User: The target is the ferrous iron transporter FeoA-like domain-containing protein from Fusibacter, possibly a single domain of it.

Target sequence: MALTNAVIGKHVVLNTINGSDKLKRKLRDMGLTDGVRFMPVLKTRNGPMVVEIRGTRLAISDQIAAMLDVTPASV

Starting nanobody, numbered sequentially: QVQLVESGGGSVQAGGSLRLSCAASGSTLSNYLVGWFRQAPGKEREGVAALLIEDVIAYYADSVKGRFTVSLDNAKNTVYLQMNSLKPEDTALYYCAAEPGAGLSSFRGRKLRYWGQGTQVTVSA

Structure prediction before any mutation:
């Protein structure tokens, strides 16, 4: 599912990034690698989504969040 | 060439807030990474936050997550660092730096072309 539909406060696993090769490299350098477990921690209405990856945080646009295909992590 | 001037530093009590400004001149920041760094006495300079302006991606180090926010005012060609819930450990000289076309690897490596002079932030207990 797209990250935009993920439950805030629940961990997810990244399947793939549906974007340009340049954007994929930038996001991977920030820790969004295939199979990474991370958590959306905050979402503003029609604004940025904040995710937490290995203790750091990224604020990304809705457009970028929609490019991230994720699955819920095991409970 | 880009010149960066920081402002907004000062002294506050723990729990207080400050907003730092990084005013850029000489070029627009549209395709730049702008990073905020800090250096306390006797410590290495560390990156605390970065803004990839073209992609509209903000990054925050663990030590400042949830407390600091970076933003851009395009009209003023200025990047801000909003610092909330300040702690004595945030006391440092804060620098902004910029690199055209850069990713987070340049920020982590402190390999940025343009640096400001720094602004002092002091947080008392």
């Amino acid at each position: 599912m797209a990250l935009t539909n993920a439950v805030i406060g629940k961990h997810v696993v990244l399947n793939t990034i549906n974007g340009s090769d340049k954007l994929k490299r930038k996001l991977r350098d920030m820790g969004l690698t295939d199979g990474v477990r991370f958590m959306p921690v905050l979402k503003t209405r029609n604004g940025p989504m904040v995710v937490e990856i290995r203790g750091t945080r990224l604020a990304i646009s809705d457009q970028i969040a929609a490019m991230l295909d994720v699955t819920p992590a095991s409970v | 060439q880009v010149q960066l001037v920081e402002s907004g530093g000062g002294s506050v009590q723990a729990g207080g807030s400050l907003r730092l400004s990084c005013a850029a001149s000489g070029s627009t920041l549209s395709n730049y990474l702008v990073g905020w760094f800090r250096q306390a006495p006797g410590k290495e300079r560390e990156g605390v936050a970065a803004l990839l302006i073209e992609d509209v991606i903000a990054y925050y180090a663990d030590s400042v997550k949830g407390r600091f926010t970076v933003s851009l005012d395009n009209a003023k060609n200025t990047v801000y660092l909003q610092m909330n819930s300040l702690k004595p450990e945030d006391t440092a000289l804060y620098y902004c730096a910029a690199e055209p076309g850069a990713g987070l690897s340049s920020f982590r490596g402190r390999k940025l072309r343009y640096w400001g002079q720094g602004t002092q932030v002091t947080v008392s207990a």

Every structure and binding outcome here is computed, not measured.

The first trial is G103D in the binder's CDR3, where glycine has no steady target contact. In the model, does it tighten or loosen the complex?

Advisor: It tightens the modelled complex, and this variant becomes the parent sequence. Binder I57 gains contact with target L58, but D103 lies near the like-charged target D29, so its own contacts don't explain the gain.

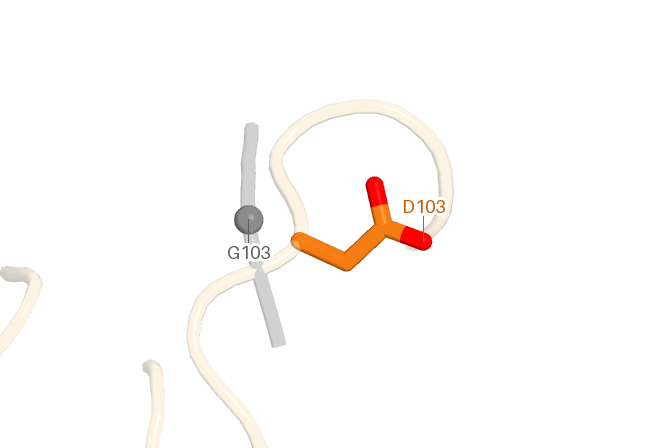
G103D has no target residue near enough to draw; close-ups show old side chains gray, new ones orange and target residues blue. These views use one predicted model apiece and draw its polar contacts as dashes; the text follows the consensus of the predictions, so the two can differ.

User: Binder A102, in CDR3, only grazes target K26. With A102V, is predicted binding tightened or loosened?

Advisor: Greatly loosened, by the look of it. The model cannot place the binder reliably, perhaps because a branched side chain crowds the loop.

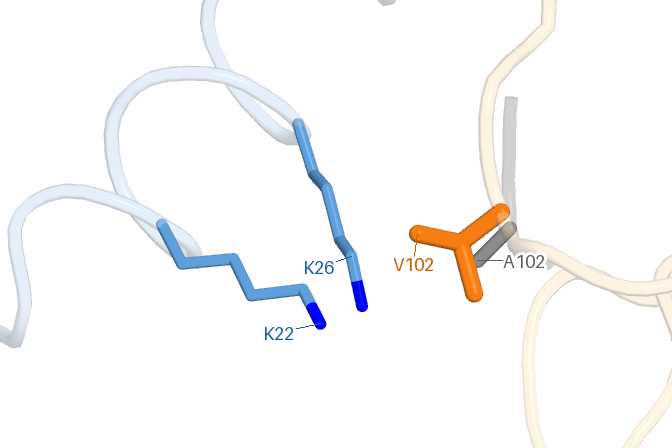
A102V, overlaid on the parent's pose, with target K22 and K26.

User: Binder L104, also in CDR3, rests against target M30. How does L104E stack up against the parent sequence?

Advisor: Far behind on predicted binding, with no dependable pose. Glutamate probably suits neither the greasy M30 nor the acidic target D29 beside it.

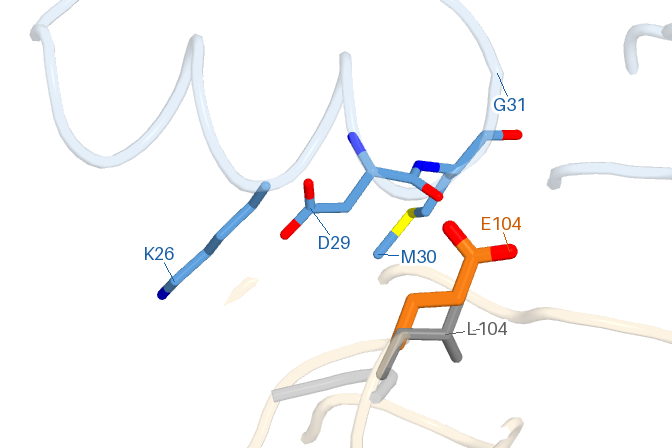
L104E, overlaid on the parent's pose, with target K26, D29, M30 and G31.

User: Binder F107 makes no lasting target contact. What does F107L do to the modelled complex?

Advisor: It loosens it severely, leaving the docking uncertain. Target contacts don't explain this; the ring may support CDR3's shape.

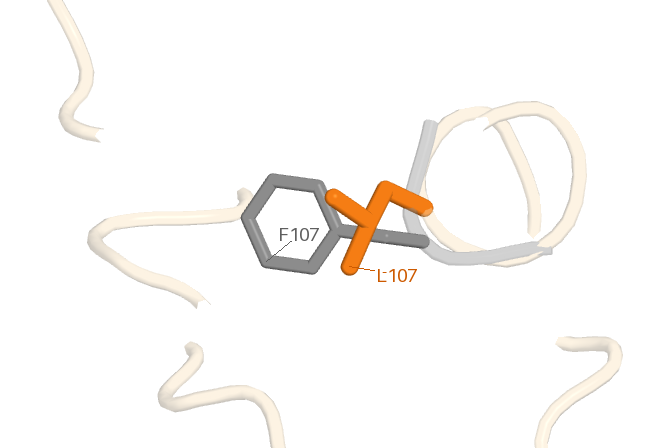
F107L, overlaid on the parent's pose, with no target residue within drawing range.

User: Binder I57, in CDR2, nestles against target M30, L58, I60 and I64. Does I57F tighten or loosen predicted binding?

Advisor: It appears to loosen it sharply, and no trustworthy pose emerges. This hydrophobic patch may fit isoleucine but lack room for a rigid ring.

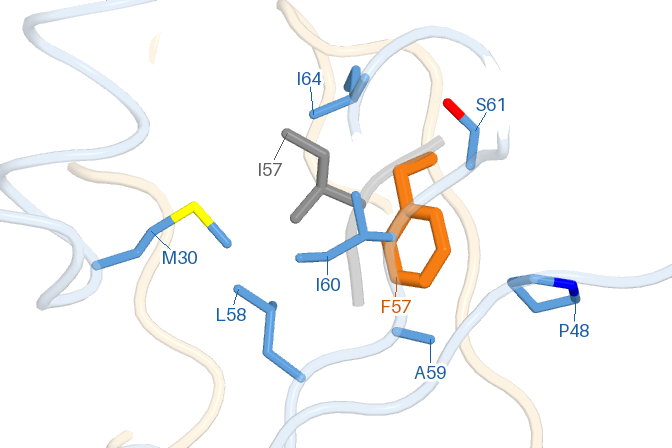
I57F amid target M30, P48, L58, A59, I60, S61 and I64.

User: Binder A58 forms a backbone hydrogen bond with target A59. How does A58M compare with the parent sequence?

Advisor: It falls far behind in predicted binding, without a settled pose. The bond needs no side chain, and a longer one may hinder the backbones' approach.

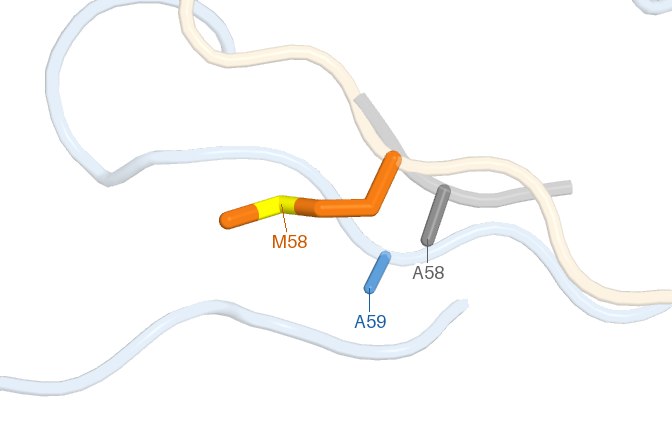
A58M beside target A59.

User: L104M changes the binder leucine lying against target M30. Is the modelled complex tighter or looser?

Advisor: Tighter in the model, so L104M joins G103D in the parent sequence. M104 keeps the M30 contact, and binder L52 now also touches target K26. Methionine stays hydrophobic, and its flexibility probably allows a closer fit.

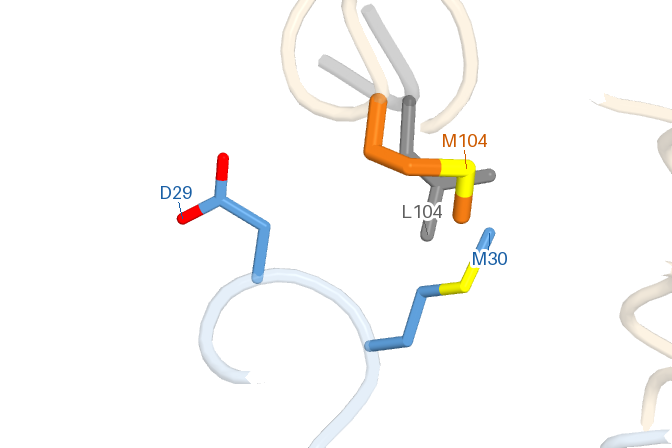
L104M with target D29 and M30.

User: A58V alters the binder residue whose backbone pairs with target A59. Is predicted binding tightened or loosened?

Advisor: Heavily loosened, it seems, with no reliable placement. Valine generally suits strands, but here even its modest bulk may crowd the pairing.

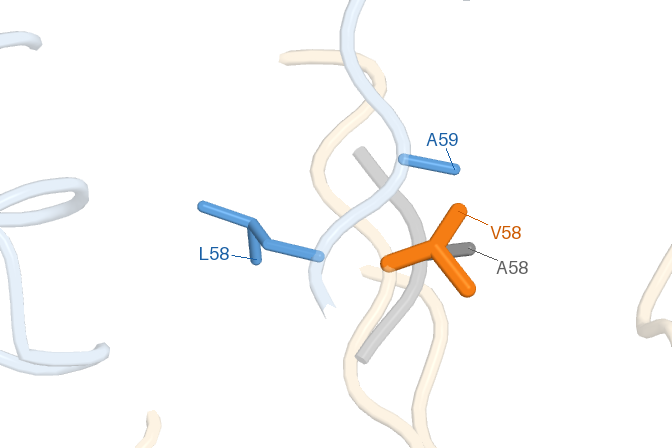
A58V, overlaid on the parent's pose, with target L58 and A59.

User: Binder Y59, in CDR2, leans on target T56. Where does Y59L stand against the parent sequence?

Advisor: Behind it on predicted binding. L59 trades T56 for target M30 and L58, while binder M104 reaches target D29. Those contacts apparently cannot replace a broad ring lying along the target's strand.

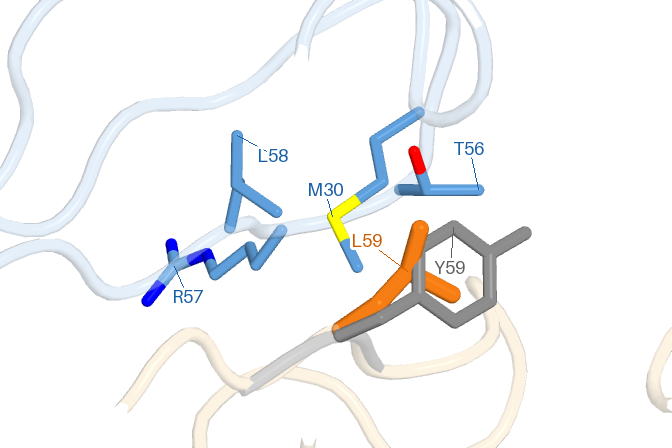
Y59L with target M30, T56, R57 and L58.

User: Binder E54 brushes target K26, I57 sits against target M30, L58 and I64, and R108 hydrogen-bonds to target D29's backbone. Does E54S/I57G/R108W tighten or loosen the modelled complex?

Advisor: It loosens it drastically, and the model finds no convincing arrangement. Losing an acid, a hydrophobic anchor or arginine's hydrogen bond could each matter; this trial cannot separate them.

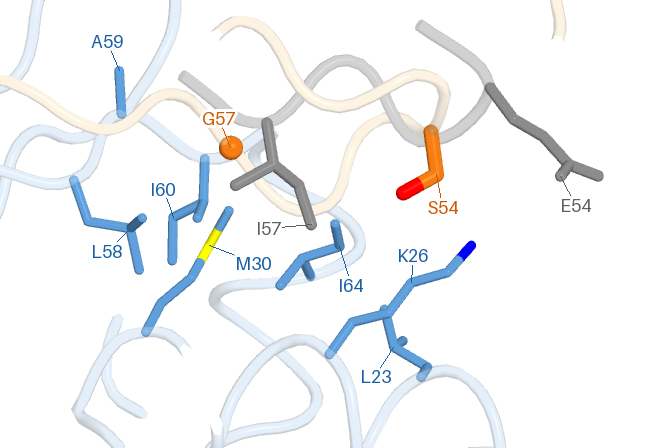
I57G and E54S, overlaid on the parent's pose, with target L23, K26, M30, L58, A59, I60 and I64.

User: Binder S30, in CDR1, has no steady contact, A58 pairs with target A59, and A102 skims target K26. With S30D/A58G/A102G, is predicted binding tightened or loosened?

Advisor: Tightened, by the look of it, and all three edits enter the parent sequence. G58 keeps the backbone bond, while binder D30 and G102 make no stable target contact. Binder E54 gains a salt bridge to target K26, and M104 meets target D29. Smaller side chains may let the loops settle closer, but no single edit can be credited.

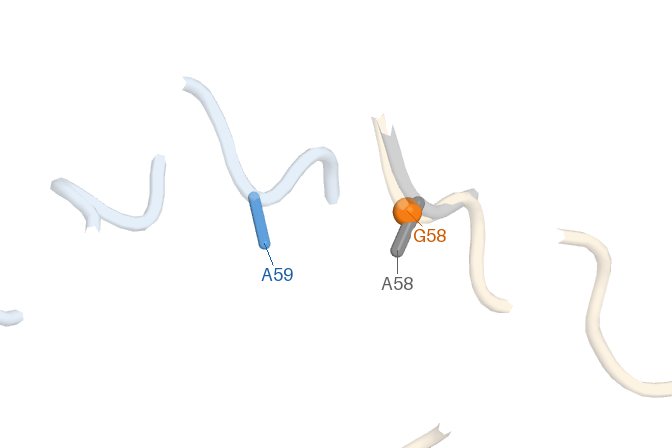
A58G beside target A59.

User: Binder L52, in CDR2, presses on target K26 and M30. How does L52V measure up to the parent sequence?

Advisor: Far behind in predicted binding, with the pose unresolved. Valine is probably too short to reach those helix residues.

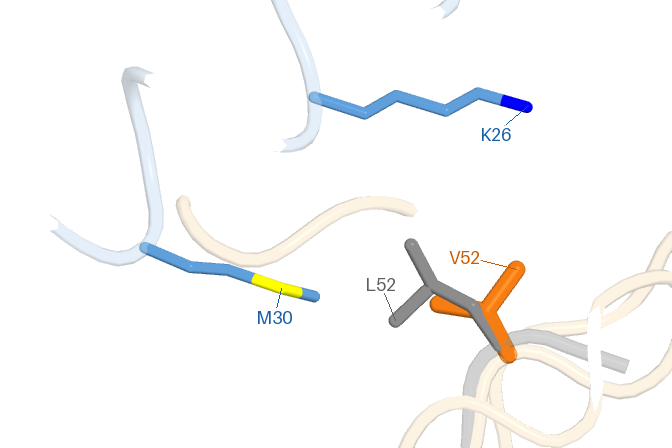
L52V, overlaid on the parent's pose, with target K26 and M30.

User: Binder I57 touches target M30 and I64, G58 pairs with target A59, and R108 bonds to target D29's backbone. What does I57L/G58R/R108Y do to the modelled complex?

Advisor: It loosens it considerably. L57 adds target K26 and L27 to its contacts and R58 keeps the backbone bond, but Y108 hardly reaches D29, and binder Y59 loses target L58. The missing arginine hydrogen bond or bulk at 58 could contribute, though neither is isolated.

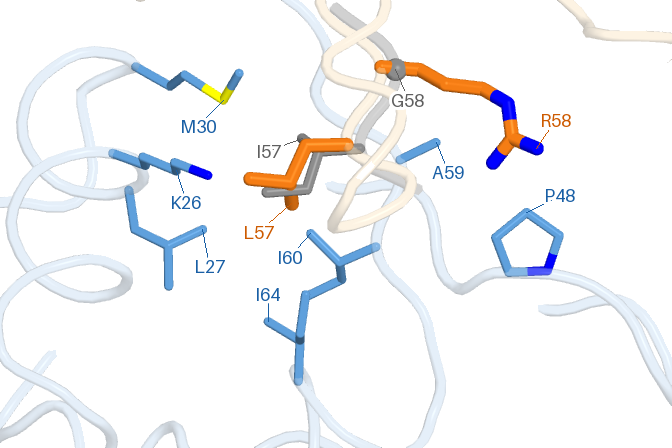
I57L and G58R with target K26, L27, M30, P48, A59, I60 and I64.

User: Binder D55, in CDR2, forms a salt bridge with target K26. Does D55F tighten or loosen predicted binding?

Advisor: Seemingly neither, so the parent sequence stays. F55 lies against target K22, L23 and K26. Binder E54 loses its K26 bridge but touches K22, and I57 picks up target L27 and I60. Added packing plausibly offsets the lost charge pairing.

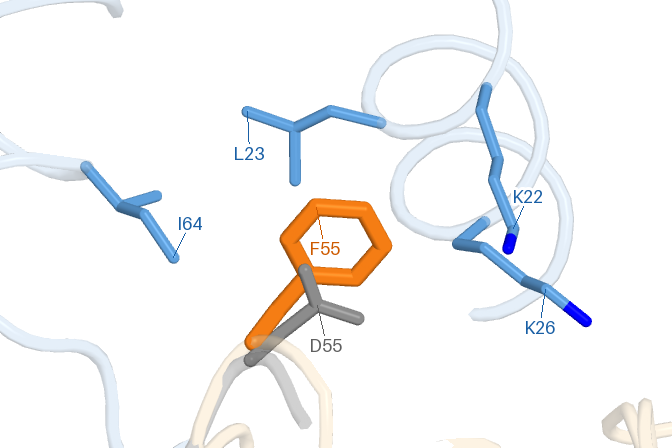
D55F with target K22, L23, K26 and I64.

User: Binder Y59 now covers target T56 and L58. How does Y59V stack up against the parent sequence?

Advisor: Far behind on predicted binding. V59 retains only L58, and although binder I57 gains target I60, R108 loses its bond to target D29. Like charges also approach: binder D62 near target E52, and binder K65 near target R57. The ring may help keep the interface aligned.

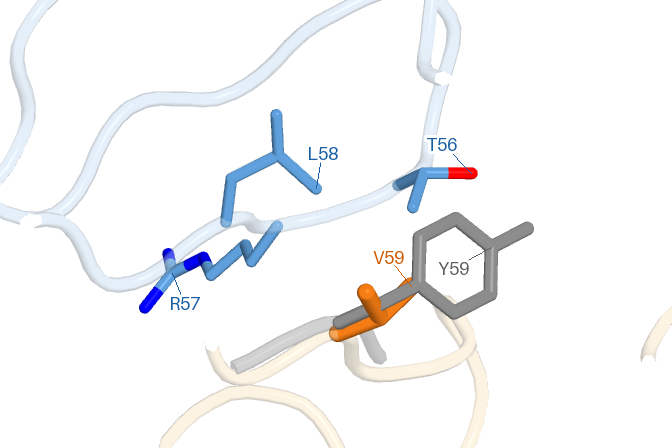
Y59V with target T56, R57 and L58.

User: I57G, on its own, removes the binder side chain touching target M30 and I64. Does the modelled complex tighten or loosen?

Advisor: It loosens markedly, with no credible pose. Glycine presumably leaves the hydrophobic patch unfilled, which could by itself account for the E54S/I57G/R108W result.

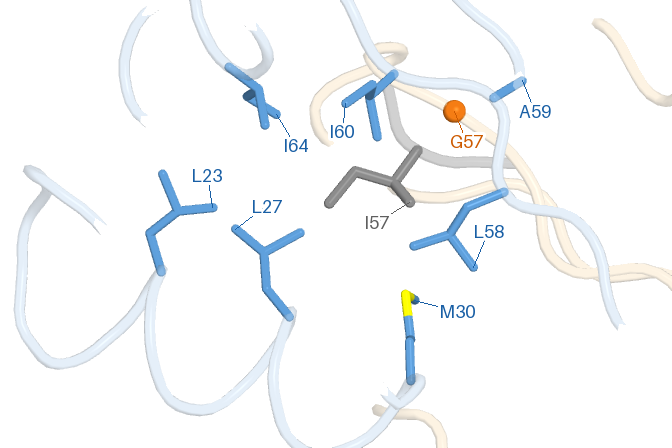
I57G, overlaid on the parent's pose, with target L23, L27, M30, L58, A59, I60 and I64.

User: Binder G58 hydrogen-bonds through its backbone to target A59. With G58P, is predicted binding tightened or loosened?

Advisor: Strongly loosened, it appears, and the binder's position becomes uncertain. Proline lacks an amide hydrogen and restricts the backbone, and either could disrupt the pairing.

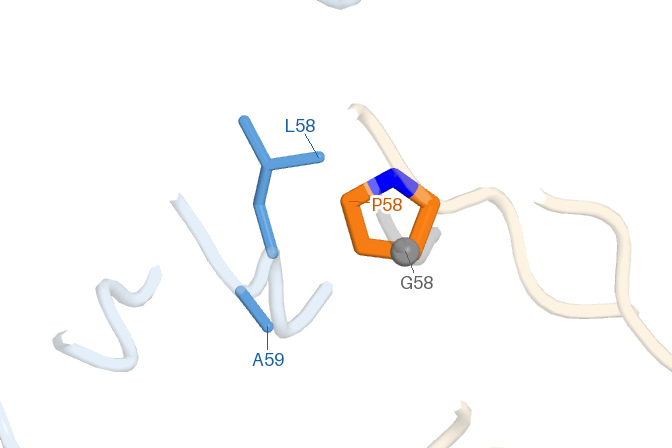
G58P with target L58 and A59.

User: Which design is best overall, and what does this target want from a binder?

Advisor: The best carries S30D/A58G/A102G/G103D/L104M. It is predicted to bind far better than the starting nanobody, with a confidently modelled interface.

Its sequence: QVQLVESGGGSVQAGGSLRLSCAASGSTLDNYLVGWFRQAPGKEREGVAALLIEDVIGYYADSVKGRFTVSLDNAKNTVYLQMNSLKPEDTALYYCAAEPGGDMSSFRGRKLRYWGQGTQVTVSA

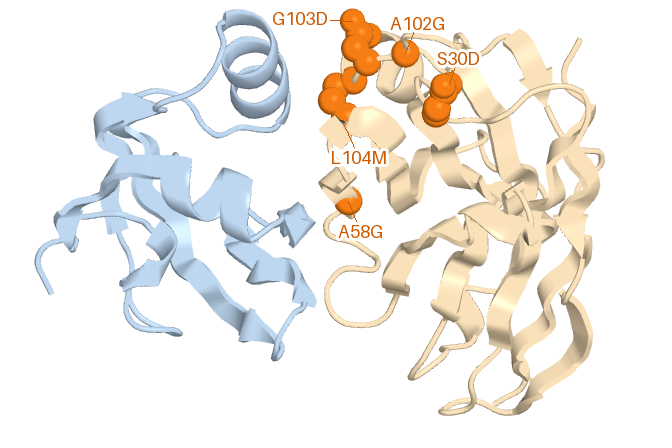
The final complex, with the target pale blue, the binder pale orange and side chains that differ from the start as orange spheres.

The predictions favor well-fitted hydrophobic side chains around target M30: leucine at binder 52, isoleucine at 57 and methionine at 104. They also favor backbone pairing from binder 58 and Y60 to target A59 and R57, with glycine or alanine at 58 and tyrosine at 59 covering target T56 and L58.

Polar contacts surround this core. Binder E54 and D55 pair with target K26, and E54 also with K22, although phenylalanine at 55 does about as well in the model. Binder K65 bridges to target E52 and R108 bonds to target D29's backbone, but neither is edited alone.

The predictions argue against shortening binder L52, putting glycine or phenylalanine at 57, adding bulk or proline at 58, losing the ring at 59, or placing an acid at 104. They also favor keeping binder 102 small and retaining F107, even though these make little or no contact with the target.